Antibody Fv against an ArpU family transcriptional regulator: what each replacement does at the interface

The target is an ArpU family transcriptional regulator (the sequence may be one domain of it): MHVSLIQQRDSKISRTLRGVKKTNSEIGGLQMEQLAFFPEITNEEYKEIQREVAKALFNYRALKVRMINQEECAAENISSPFVEVRNTKKIKDIKYIQMKRALEHALDPEQREIIERKYLNNGLMSDKAVKAQMMMENNWFYTQKRHAIMALAEALLII

The starting binder is an antibody Fv, with heavy and light chains each numbered sequentially from 1: VH: QVQLQQSGTELMRPGASVKISCKAFGYTFTYAFINWMKQRPGQGLDWIGYIYLDDGDTTNNRKFKGKATLTVDRSSSTAYMELSSLTSEDSAVYYCARDTGDDPALAYWGQGTLVTVSA VL: DIVLTQSPTYLAVSLGQRATISCRASESVTRGSNTLLHWYQQKPGQPPKLLIYRASILASGIPARFSGSGSRTDFTLTINPVETDDVATYYCQQMFKVPLTFGSGTKLEIK

Every structure and every outcome below is computed, not measured, so read any effect on binding as a prediction.

The first mutant is heavy T30I, and it is predicted to be beneficial. Residue 30 sits in CDR-H1, where the starting Thr30 packs on the target's Asn43 and hydrogen-bonds to it through its own backbone. Ile30 keeps both contacts. The pose also shifts, and heavy Tyr27 now packs on the target's Thr42 and hydrogen-bonds to Asn43, both side chain and backbone. A likely reason is that isoleucine offers more greasy surface than threonine, while the hydrogen bond doesn't depend on the side chain. Ile30 is carried forward.

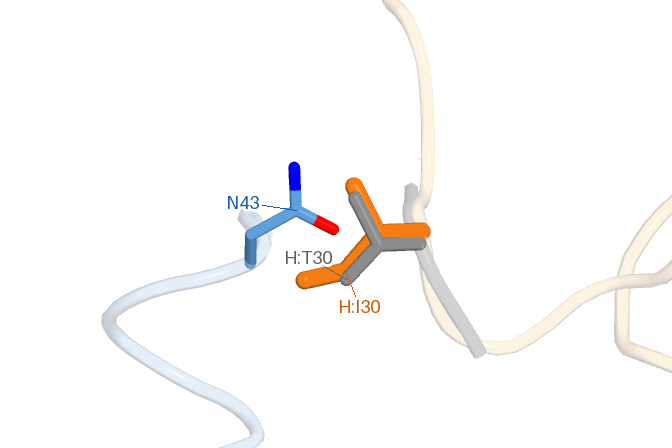
Heavy T30I beside the target's Asn43, with the old side chain in gray, the new one in orange and the target residue in blue. Throughout, dashed lines are the polar contacts of just the one model drawn; some don't hold up in repeat predictions, and the text doesn't count them.

Next comes heavy I30E + G101L, which is predicted to be strongly deleterious. In the best design so far, heavy Ile30 has the Asn43 contacts just described, and heavy Gly101, in CDR-H3, makes a backbone hydrogen bond to the target's Arg146. The model can't place this mutant reliably, so there are no new contacts to read. Glycine has no side chain and leucine brings a bulky one, which may not fit here, but the pair doesn't show which replacement does the damage. Both are dropped.

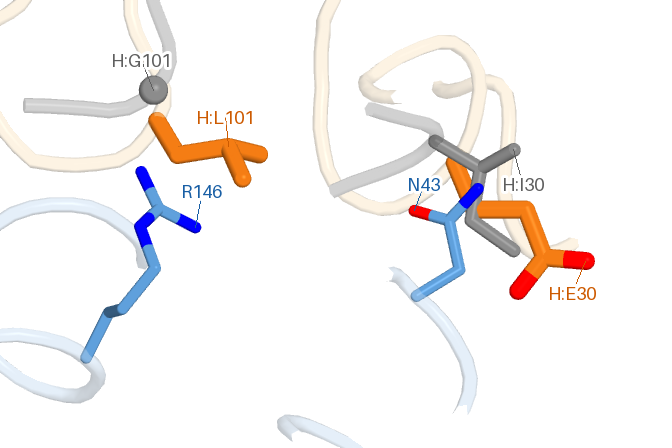
Heavy I30E and G101L, with the target's Asn43 and Arg146.

The mutant heavy Y27F + F33Y is also predicted to diminish binding greatly. Both positions are in CDR-H1. Tyr27 packs on the target's Thr42 and hydrogen-bonds to Asn43; Phe27 holds no lasting contact. Phe33 packs on the target's Asn138, Asn139 and Tyr142, whereas Tyr33 keeps only Asn139. The loop around them suffers too, as heavy Thr28 and Ile30 lose their backbone hydrogen bonds to Asn43. A few contacts appear in exchange, including one from heavy Asp54 to Asn43, without rescuing the prediction. Phenylalanine lacks tyrosine's hydroxyl, so losing the side-chain hydrogen bonds at position 27 is expected; how much each replacement costs is not separated. The best design so far stays as it was.

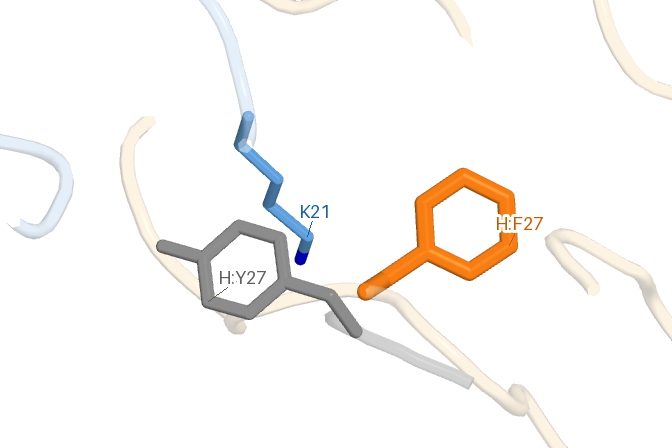
Heavy Y27F, shown with the target's Lys21.

Now four replacements together: heavy I30N + Y31F + T59Q with light R31Y. The predicted effect is harmful. Heavy Asn30 keeps both contacts with the target's Asn43, and heavy Phe31 still packs on Asn43 and Tyr46 and adds Lys47. The losses lie elsewhere. Heavy Thr59, in CDR-H2, gives up its hydrogen bond to the target's Asn138 when it becomes glutamine. In CDR-L1, light Arg31 forms a salt bridge with the target's Glu110; Tyr31 still packs there and on Met136, but carries no charge to pair with the glutamate. Heavy Tyr27 also loses its contacts with Thr42 and Asn43. The missing salt bridge is a plausible contributor, though four changes at once leave the blame shared. None is kept.

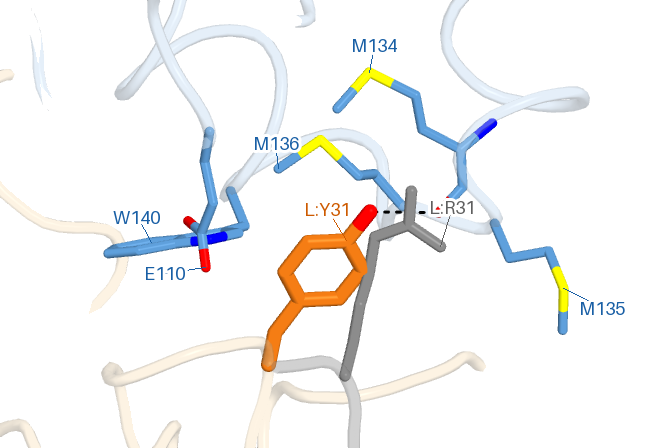
Light R31Y, with the target's Glu110, Met134, Met135, Met136 and Trp140.

Another set of four follows: heavy D99N + T100S with light G32Y + F96M. This one is predicted to boost binding. The clearest new contact is in CDR-L1, where light Gly32 touches nothing on the target but Tyr32 packs on Pro109 and Glu110 and hydrogen-bonds to Glu113. In CDR-H3, Asn99 preserves the hydrogen bond that Asp99 makes to the target's Asn139. Heavy residue 100 has no steady contact either way, and light residue 96, in CDR-L3, only grazes Glu137 before and after. With the shifted pose, heavy Asp102 gains a salt bridge with the target's Arg146. Tyrosine's large aromatic side chain probably helps by covering surface that glycine leaves bare, but the gain belongs to the group. All four are carried forward.

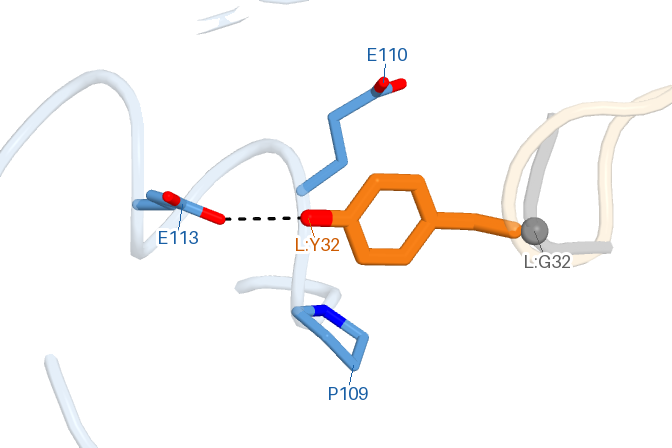
Light G32Y, with the target's Pro109, Glu110 and Glu113.

The mutant heavy I34M + light L100Y brings a further predicted gain. Heavy residue 34, in CDR-H1, has no steady contact with the target as either isoleucine or methionine. Light Leu100, in CDR-L3, packs on the target's Glu137; Tyr100 does the same and adds hydrogen bonds to Glu137 and Asn139. Elsewhere, heavy Phe29 gains packing on Tyr46 and light Val98 on Glu137, while heavy Tyr27 gives up its hydrogen bonds to Asn43 and heavy Tyr50 its packing on Asn138. The hydroxyl that leucine lacks fits the polar residues here, so L100Y looks like the more visible contributor, although it is not tested alone. Both replacements are kept.

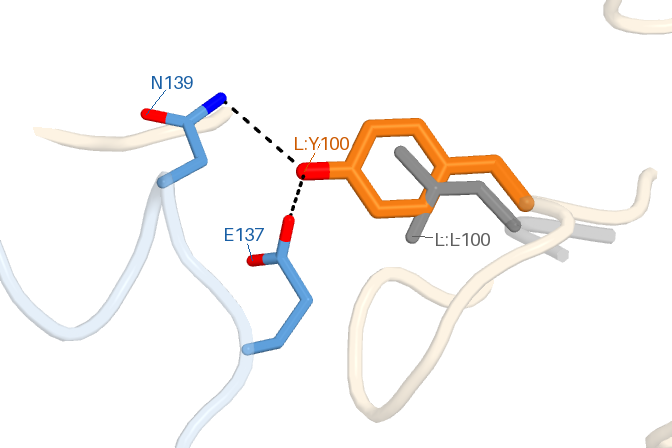
Light L100Y, with the target's Glu137 and Asn139.

Light Y53L is predicted to be neutral. This framework residue has no steady contact with the target as tyrosine, and none as leucine. The pose moves somewhat, but a side chain that isn't engaging the target has little to lose there, which fits the flat result. The best design so far keeps Tyr53.

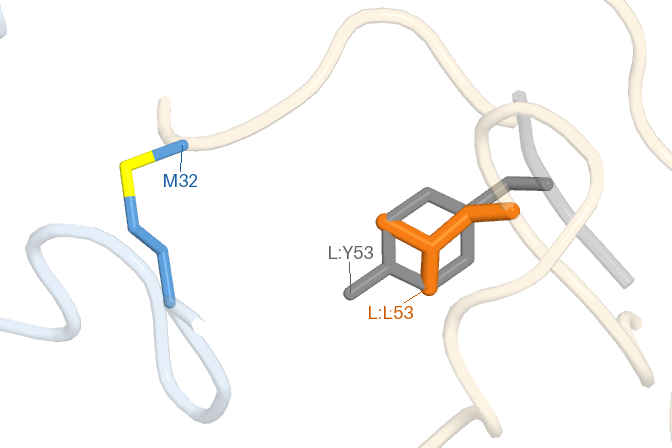
Light Y53L, shown with the target's Met32.

Heavy T28I + Y52K is predicted to be severely harmful, even though the direct contacts survive. Ile28, in CDR-H1, keeps the backbone hydrogen bond to the target's Asn43, and Lys52, in CDR-H2, still packs on Tyr142 as Tyr52 does. What disappears is heavy Phe29 packing on Tyr46 and light Arg31 packing on Trp140. Swapping an aromatic ring for a charged, flexible chain against Tyr142 may be a poor trade, but these contacts don't fully explain so large a drop. Neither replacement is retained.

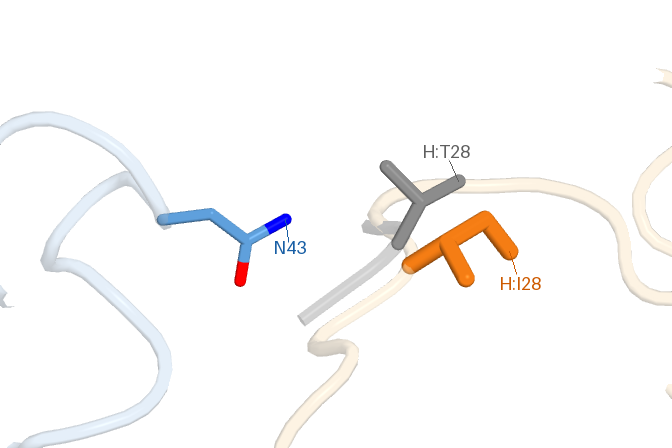
Heavy T28I beside the target's Asn43.

Heavy N99I stands alone, so its result is easier to read: a large predicted loss. Asn99 hydrogen-bonds to the target's Asn139. Ile99 only brushes Asn139, Thr143 and Arg146, and the nearby heavy Pro104 loses its packing on Asn139 and Thr143. Isoleucine's side chain can't form hydrogen bonds, which likely explains much of the damage in this polar spot. Asn99 stays.

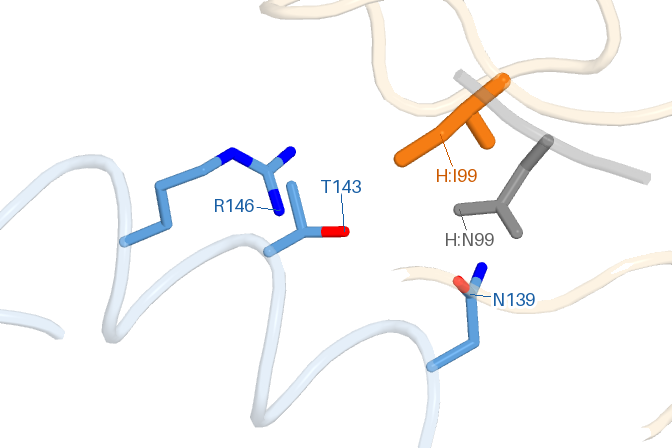
Heavy N99I, with the target's Asn139, Thr143 and Arg146.

With heavy T28D + D57E and light K97Q + V98G, the predicted change is negligible. Asp28 makes the same backbone hydrogen bond to the target's Asn43 as Thr28. Heavy residue 57, in CDR-H2, has no steady contact in either form, and light residue 97, in CDR-L3, stays at the fringe of Glu137. Light Gly98 does lose Val98's packing on Glu137, as expected with no side chain, while heavy Phe29 gains packing on Thr42. As a set these replacements are harmless, though small effects could be cancelling out. The best design so far is unchanged.

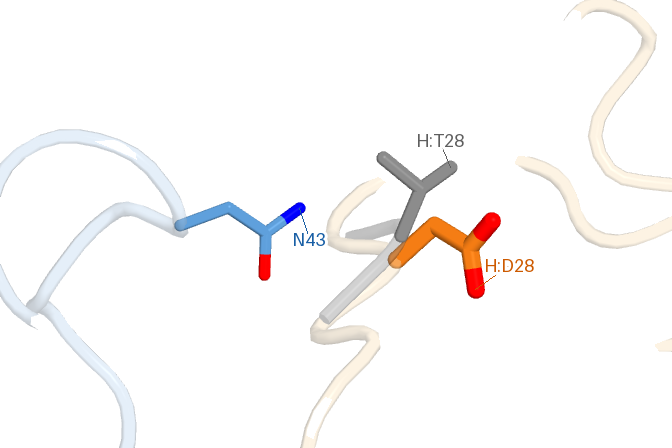
Heavy T28D beside the target's Asn43.

Light Y53F makes no meaningful difference in the prediction. Phe53, like Tyr53, has no steady contact with the target, so losing the hydroxyl removes nothing from the modelled interface. Tyr53 remains.

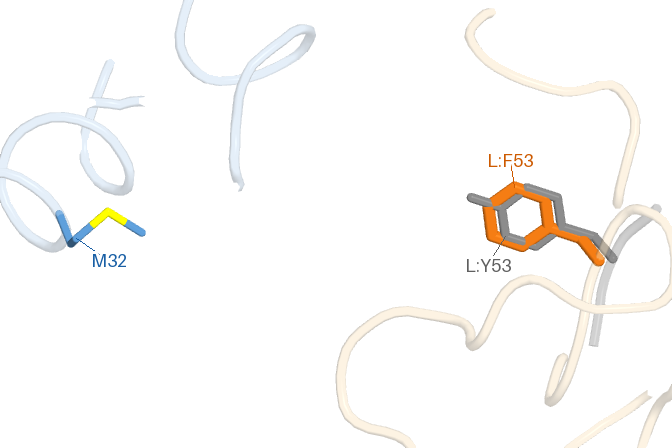
Light Y53F, shown with the target's Met32.

For heavy Y27V + N99Y, the prediction is a steep loss. In the best design so far, Tyr27 packs on the target's Pro39, Glu40 and Ile41 and hydrogen-bonds to the backbone of Ile41. Val27 merely grazes Glu40. Tyr99 has no steady contact, so Asn99's hydrogen bond to Asn139 goes as well, and so do the backbone hydrogen bonds from heavy Thr28 and Ile30 to Asn43. Valine is smaller than tyrosine and has no hydroxyl, which suits the loss at 27, but the two replacements can't be ranked against each other. Neither is adopted.

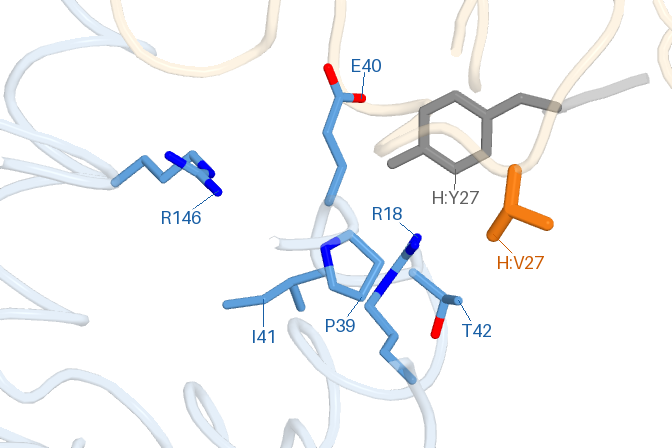
Heavy Y27V, with the target's Arg18, Pro39, Glu40, Ile41, Thr42 and Arg146.

Heavy Y27F + Y31R is predicted to be deleterious. Phe27 again ends up without a steady contact, giving up everything Tyr27 does at Pro39, Glu40 and Ile41. Tyr31 packs on the target's Asn43 and Tyr46; Arg31 keeps only Tyr46 and places its positive charge near Lys47, where repulsion is a reasonable suspicion. The backbone hydrogen bonds from heavy Thr28 and Ile30 to Asn43 are lost too. The best design so far retains both tyrosines.

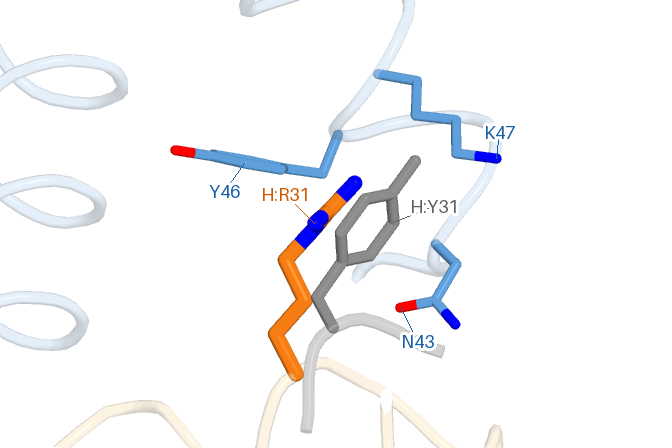
Heavy Y31R, with the target's Asn43, Tyr46 and Lys47.

Heavy S100A + light R31N gives a predicted loss. Heavy residue 100 has no steady contact as serine or alanine. Light Arg31, by contrast, packs on the target's Glu110 and Trp140, forms a salt bridge with Glu110 and hydrogen-bonds to the backbones of Met134 and Met135. Asn31 keeps only a hydrogen bond to Glu110. Asparagine is shorter and uncharged, so it plausibly can't replace that network. Neither replacement is carried forward.

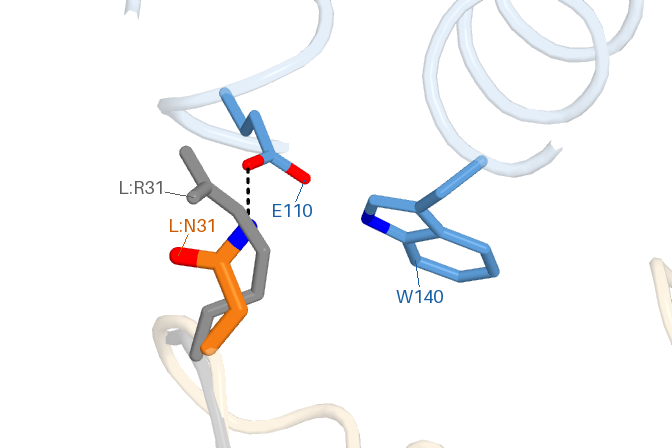
Light R31N, with the target's Glu110 and Trp140.

The overall best is therefore the design reached with heavy I34M + light L100Y. It differs from the start by heavy T30I, I34M, D99N and T100S and light G32Y, F96M and L100Y, and it is predicted to bind far better than the starting design: VH: QVQLQQSGTELMRPGASVKISCKAFGYTFIYAFMNWMKQRPGQGLDWIGYIYLDDGDTTNNRKFKGKATLTVDRSSSTAYMELSSLTSEDSAVYYCARNSGDDPALAYWGQGTLVTVSA VL: DIVLTQSPTYLAVSLGQRATISCRASESVTRYSNTLLHWYQQKPGQPPKLLIYRASILASGIPARFSGSGSRTDFTLTINPVETDDVATYYCQQMMKVPYTFGSGTKLEIK

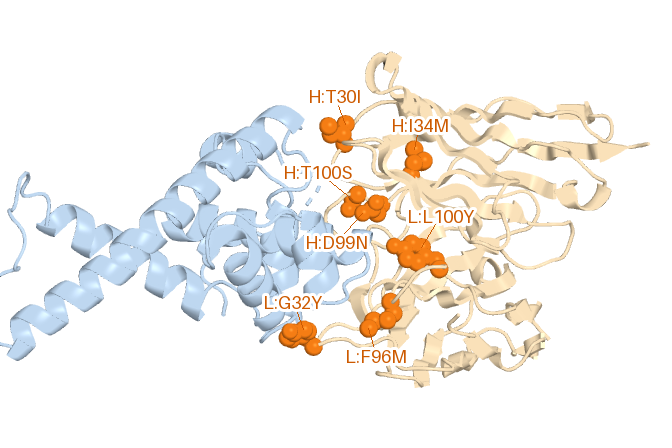
The whole final complex, target in pale blue and binder in pale orange, with the side chains that differ from the start as orange spheres.

So what does this target want from a binder? In CDR-H1, the predictions favor tyrosine at heavy 27, for packing around Pro39 to Ile41 plus a hydrogen bond; phenylalanine and valine both appear only in losing mutants, though never alone. Isoleucine suits heavy 30 beside Asn43. Keep heavy 31 aromatic near Tyr46 and avoid a positive charge close to Lys47. Heavy 28 works through its backbone, and aspartate is tolerated there.

In CDR-H3, heavy 99 needs a small polar side chain that can hydrogen-bond to Asn139: aspartate and asparagine both do, while isoleucine alone is very costly. On the light chain, keep arginine at 31 opposite Glu110, since tyrosine and asparagine both sit in losing mutants. Tyrosines at light 32 and 100 are favored for Pro109/Glu110 and Glu137/Asn139, with the caution that each arrives alongside other replacements. Heavy Phe33, Tyr52 and Gly101 are best left alone until tested singly. Light 53 looks free to vary, at least to leucine or phenylalanine, and is unlikely to be where improvement comes from.